The target is a prevent-host-death protein from Bacteroidota, or possibly one domain of it, and the binder is an antibody Fv. All structures and binding outcomes here come from computation, and none has been measured.

Target sequence: MNFPLYIYYELLIRLSAIDSELGEYLSTSQNDEVCILKTTNGRLVVPTEILKRQFEAPDLISTAELTELAKAFEANYQQD

Starting heavy and light chains: VH: EVQLQESGPSLVKPSQTLSLTCSVTGDSITKIVLSWIRKFPGNKLEYMGYIDVDDNTGYHPSLKSRISITRDTSKNQHYLQLSSVTTEDTATYYCANHRLEYWGEGTLVTVSA VL: DIVLTQSPATLSVTPGDSVSLSCRASQSIRTVLHWYQQKSHESPRLLIKYANTLQSGIPSRFSGSGSGTDFTLSINSVETEDFGMYFCQQSYTNALTFGGGTKLEIK

The site centres on a helix near the target's N-terminus, carrying Leu5, Tyr6, Tyr9 and Glu10, and a stretch running from loop residues Glu24 and Tyr25 into a strand at Leu26 and Ser27, with Lys38 nearby. Antibody residues are labelled heavy or light and numbered sequentially along each chain, not by an antibody scheme. Each mutant is compared with the parent sequence, meaning the best design up to that point.

## Mutant 1: position 91 in CDR-L3

Light Ser91Ala leaves the ranking essentially unchanged. Both serine and alanine only graze target Tyr6, so the hydroxyl seems to contribute little. Light Arg30 gains a hydrogen bond to the backbone of target Phe55, to no evident benefit, and the parent sequence stays.

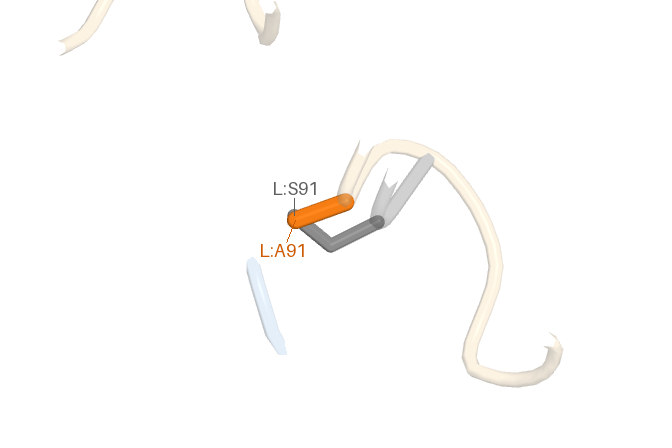
Light Ser91Ala, with no target residue near enough to draw; close-ups show the old side chain in gray, the new in orange and target residues in blue. Here and below, any dashes link polar atoms that lie close in one sampled model; only those that persist from model to model count as bonds in the text.

## Mutant 2: CDR-H1, L1 and L3

Heavy Thr30Val + heavy Lys31Phe + light Arg30Tyr + light Ser91Arg ranks lower. The model cannot place this mutant reliably, so its new contacts are unknown. Of the replaced residues, only light Arg30 makes a substantial contact, a salt bridge to target Glu10 that tyrosine cannot form. That is a plausible cost, though the other substitutions may share the blame.

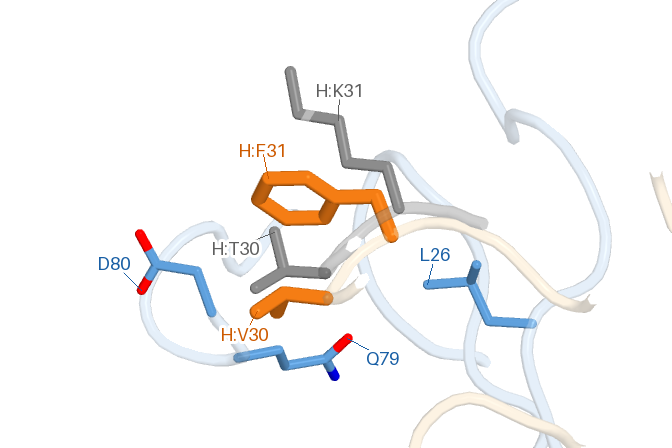
Heavy Lys31Phe and Thr30Val, with target Leu26, Gln79 and Asp80.

## Mutant 3: the CDR3 loops

With heavy Arg99Ile + light Ser91Asp + light Asn94Asp + light Ala95Pro, the modelled interaction gets weaker, and no dependable pose emerges. In the parent sequence, heavy Arg99 lies against target Tyr9 and pairs with Glu24, while light Asn94 touches target Pro4 and hydrogen-bonds to the Leu5 backbone. Isoleucine forfeits the charge pair and proline could reshape CDR-L3, but their effects cannot be separated from the rest.

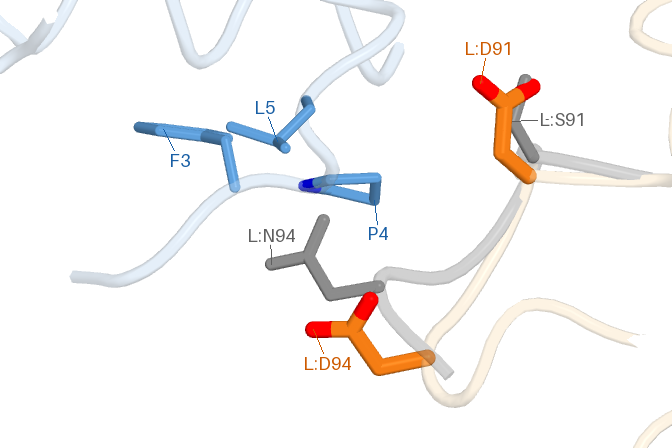
Light Asn94Asp and Ser91Asp, overlaid on the parent sequence's pose, with target Phe3, Pro4 and Leu5.

## Mutant 4: CDR-H1, L1 and L3 revisited

Heavy Thr30Tyr + light Val32Leu + light Ser91Gly + light Asn94Tyr also ranks lower, with an uncertain binding geometry. Light Val32 originally rests on target Tyr6, and light Asn94 reaches the Leu5 backbone. Larger side chains might crowd this end of the helix, although no single cause is established.

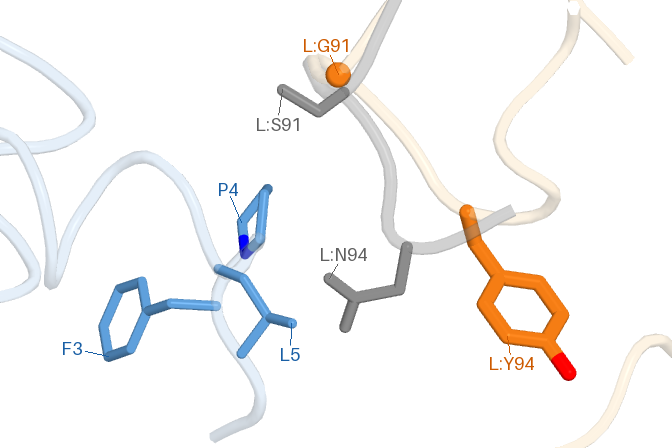
Light Asn94Tyr and Ser91Gly, superimposed on the parent sequence's pose, with target Phe3, Pro4 and Leu5.

## Mutant 5: heavy 33 and light 30

The modelled interaction weakens with heavy Val33Thr + light Arg30Lys. There is no trustworthy pose to inspect. Threonine brings a hydroxyl to where valine meets hydrophobic target Leu26, and lysine offers target Glu10 a shorter reach than arginine does. Either could matter, however conservative it looks. The starting design remains the parent sequence.

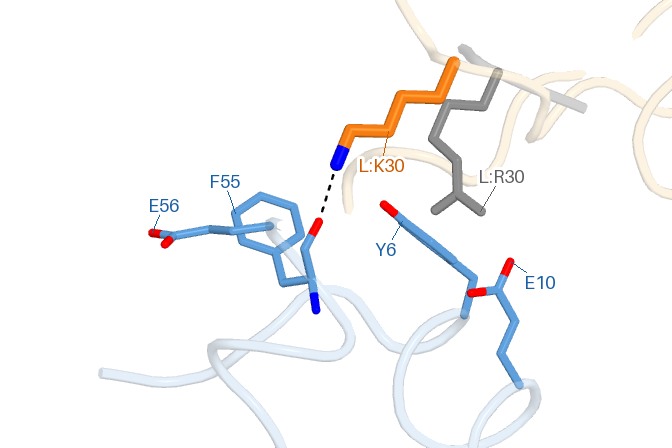
Light Arg30Lys, with target Tyr6, Glu10, Phe55 and Glu56.

## Mutant 6: heavy 58 and light 94

Heavy Gly58Phe + light Asn94Asp ranks higher and becomes the parent sequence. Light Asp94 keeps the hydrogen bond to the target Leu5 backbone but gives up packing on Pro4, and heavy Asp54 loses its packing on target Lys38. A carboxylate suits the start of a helix, where backbone NH groups lack partners, which may explain the gain. Heavy 58 in CDR-H2 has no consistent target contact before or after, but an indirect contribution remains possible.

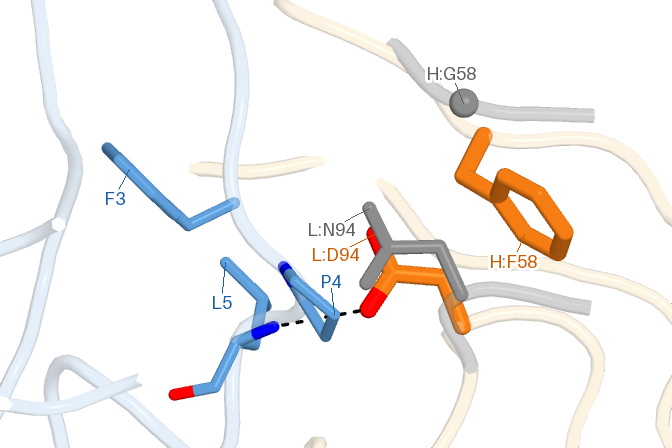
Light Asn94Asp and heavy Gly58Phe, with target Phe3, Pro4 and Leu5.

## Mutant 7: across the heavy CDRs

For heavy Ile32Met + heavy Val53Ala + heavy His98Tyr + heavy Arg99Lys, the modelled interaction gets stronger, and all four are carried forward. Heavy Ala53 still packs against target Leu26 and adds a backbone-to-backbone hydrogen bond with it, perhaps because a smaller side chain lets CDR-H2 approach the strand.

Heavy Met32, like isoleucine, only brushes Leu26. Heavy Tyr98 keeps the packing on target Leu5 and Tyr9 but drops histidine's hydrogen bond to Tyr9. Heavy Lys99 preserves both the Tyr9 contact and the Glu24 salt bridge. The credit belongs to the set as a whole.

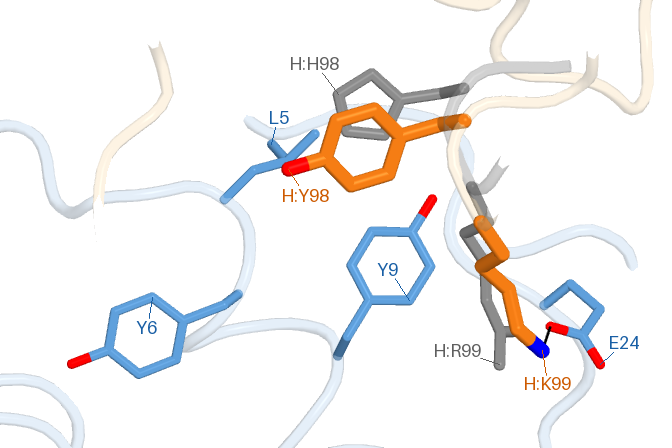
Heavy His98Tyr and Arg99Lys, with target Leu5, Tyr6, Tyr9 and Glu24.

## Mutant 8: light 50 and 94

Light Tyr50Asn + light Asp94Arg ranks far lower, and the model settles on no convincing pose. The substitutions remove a CDR-L2 ring lying against target Glu10 and Ile13, and replace the acceptor for the Leu5 backbone with a long, positive side chain. The charge reversal looks ill suited to the start of a helix, but it is not tested alone.

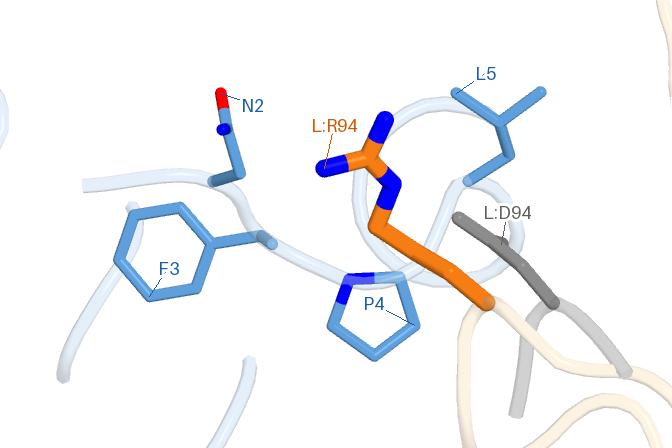
Light Asp94Arg, with target Asn2, Phe3, Pro4 and Leu5.

## Mutant 9: position 94 in CDR-L3

Light Asp94Gln weakens the modelled interaction. Glutamine packs on target Pro4 but loses the hydrogen bond to the Leu5 backbone. Elsewhere, light Tyr92 gains contact with target Phe55, while heavy Lys99 loses its salt bridge to Glu24. Since asparagine and aspartate both make the backbone bond, glutamine's extra methylene probably misplaces the acceptor. Light Asp94 stays.

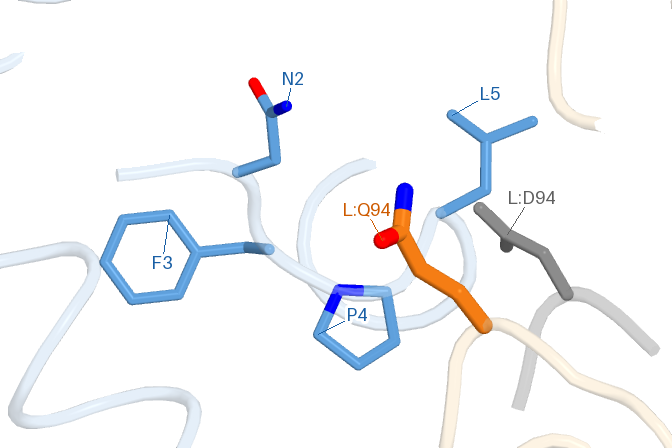
Light Asp94Gln, with target Asn2, Phe3, Pro4 and Leu5.

## Mutant 10: position 31 in CDR-L1

The ranking holds about level with light Thr31Asn. Threonine has no persistent target contact and asparagine only skims target Glu10, consistent with a peripheral position. The substitution is not kept.

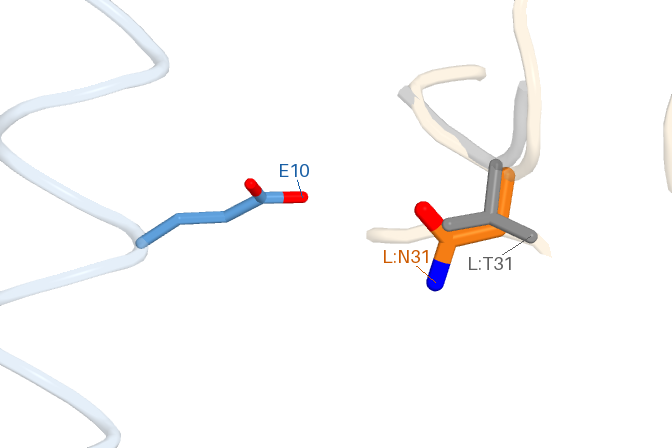
Light Thr31Asn, with target Glu10.

## Mutant 11: position 34 in CDR-H1

Heavy Leu34Trp ranks higher and joins the parent sequence. Neither residue contacts the target steadily, so the contacts do not explain the gain. Tryptophan may fill space within the heavy domain and support the loop bearing heavy Val33, but that is conjecture.

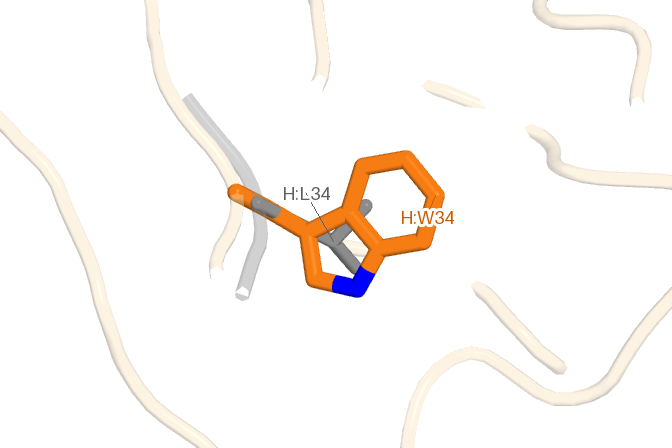
Heavy Leu34Trp, with no target residue close enough to show.

## Mutant 12: heavy 33 and 54

Heavy Val33Ile + heavy Asp54Glu makes the modelled interaction much weaker. Heavy Ile33 adds target Leu26 to valine's contact with Tyr25. Heavy Glu54 retains the salt bridge to target Lys38 and packing on Ser27, but loses the Ser27 hydrogen bond and sits near the like charge of target Asp80.

Heavy Asp52 also comes off Ser27, and the backbone bond between heavy Ala53 and Leu26 disappears. Together, the larger side chains appear to disturb the fit along the strand, and both are discarded.

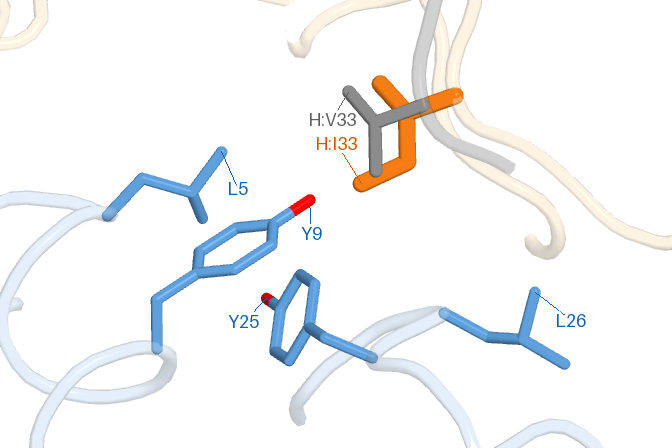
Heavy Val33Ile, with target Leu5, Tyr9, Tyr25 and Leu26.

## Mutant 13: CDR-H3, L1 and L2

A lower ranking follows heavy Tyr98Trp + heavy Lys99Leu + light Arg30Gly + light Tyr50Phe. Heavy Trp98 extends its packing from target Leu5 and Tyr9 to Tyr6, and light Phe50 lies on Glu10 as tyrosine does. However, heavy Leu99 keeps only the Tyr9 contact, losing the Glu24 salt bridge, and light Gly30 abandons both the Glu10 salt bridge and a hydrogen bond to Tyr6. The polar losses probably outweigh the added packing, and the parent sequence stands.

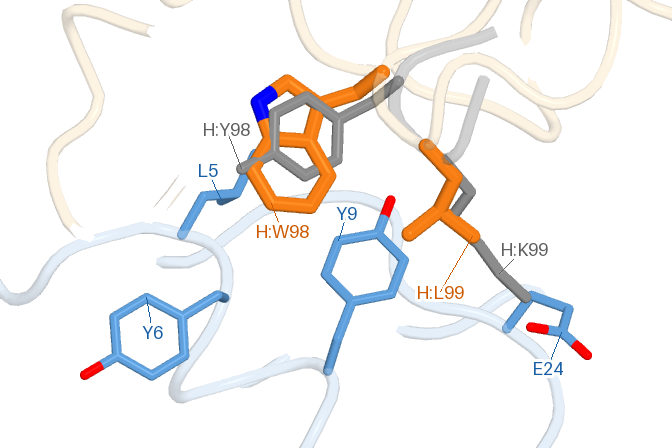
Heavy Tyr98Trp and Lys99Leu, with target Leu5, Tyr6, Tyr9 and Glu24.

## Mutant 14: heavy 98 and light 50

The modelled interaction strengthens with heavy Tyr98His + light Tyr50Ser, giving a new parent sequence. Restored heavy His98 still packs against target Leu5 and Tyr9 and recovers the hydrogen bond to Tyr9. Light Ser50 trades packing on target Glu10 for a hydrogen bond to Tyr6. Heavy Val33 gains contact with Leu5, while light Tyr92 leaves Tyr6.

The target's tyrosine hydroxyls seem to reward well-placed polar partners, though neither substitution is isolated. The result also suggests that heavy Tyr98 was not the source of the gain in mutant 7.

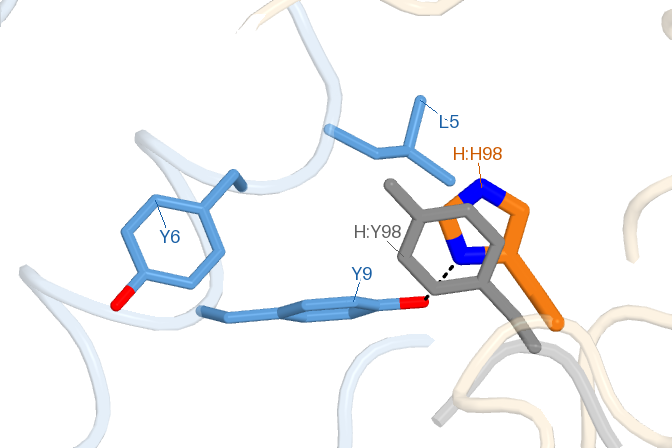
Heavy Tyr98His, with target Leu5, Tyr6 and Tyr9.

## Mutant 15: heavy 32 and 53

Heavy Met32Ile + heavy Ala53Val, a return to the starting residues, ranks much lower and is dropped. Heavy Val53 still packs on target Leu26, but the backbone hydrogen bond is gone, as is heavy Asp52's contact with Ser27. Light Tyr92 regains target Tyr6, and heavy Ile32 only grazes Tyr25 and Leu26. This mirrors mutant 7 and suggests that branched valine holds the loop off the strand, although heavy 32 changes alongside it both times.

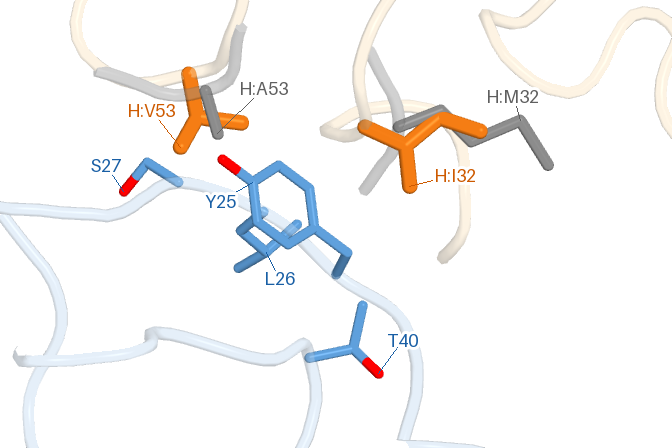
Heavy Ala53Val and Met32Ile, with target Tyr25, Leu26, Ser27 and Thr40.

## Mutant 16: position 98 in CDR-H3

With heavy His98Arg, the modelled interaction gets far weaker. Arginine keeps contact with target Leu5 but neither packs against nor hydrogen-bonds to Tyr9. Heavy Val33 loses Leu5, and light Tyr92 returns to Tyr6. Histidine, tyrosine and tryptophan all engage Tyr9, so a ring seems to fit here better than a flexible, charged chain. Heavy His98 is retained.

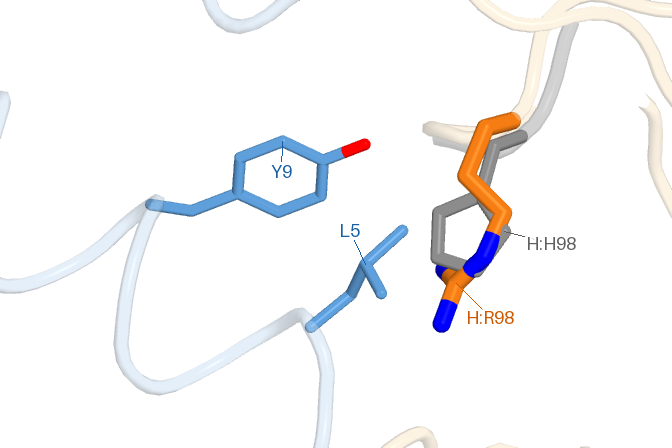
Heavy His98Arg, with target Leu5 and Tyr9.

## What the target favors

The best design is mutant 14, which ranks far higher than the start and has a confidently predicted interface. It carries heavy Ile32Met + Leu34Trp + Val53Ala + Gly58Phe + Arg99Lys and light Tyr50Ser + Asn94Asp.

Final heavy and light chains: VH: EVQLQESGPSLVKPSQTLSLTCSVTGDSITKMVWSWIRKFPGNKLEYMGYIDADDNTFYHPSLKSRISITRDTSKNQHYLQLSSVTTEDTATYYCANHKLEYWGEGTLVTVSA VL: DIVLTQSPATLSVTPGDSVSLSCRASQSIRTVLHWYQQKSHESPRLLIKSANTLQSGIPSRFSGSGSGTDFTLSINSVETEDFGMYFCQQSYTDALTFGGGTKLEIK

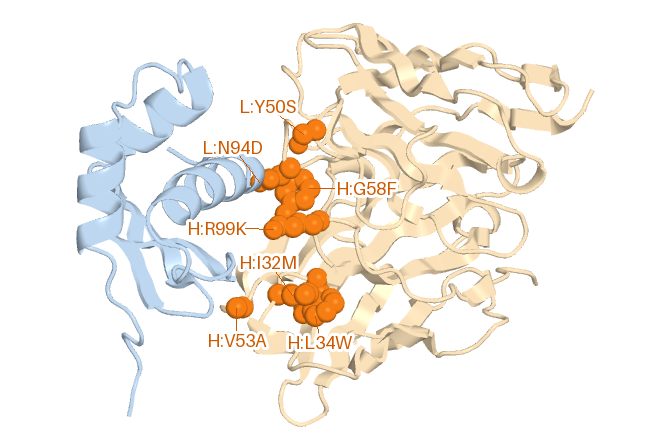
The final complex, with the target in pale blue, the binder in pale orange and side chains that differ from the start as orange spheres.

Along the target helix, the predictions favor a short acceptor, light Asp94, at the Leu5 backbone, and a compact polar ring, heavy His98, against Leu5 and Tyr9. Heavy Val33 and heavy Tyr50 add packing on Leu5. Target Tyr6 takes packing from light Val32 and a hydrogen bond from light Ser50, while light Tyr92 rests on target Phe55.

At the strand, they favor small heavy Ala53, accompanied by heavy Met32, for backbone pairing with target Leu26, and short heavy Asp54 for Ser27 and Lys38. Positive side chains at heavy 99 and light 30 complement target Glu24 and Glu10. Heavy Trp34 is favored without any steady target contact.

The clearest choices to avoid are arginine at heavy 98 and glutamine at light 94, each tested alone. Combined substitutions also argue against adding bulk beside the strand or trading the salt bridges for hydrophobic contact.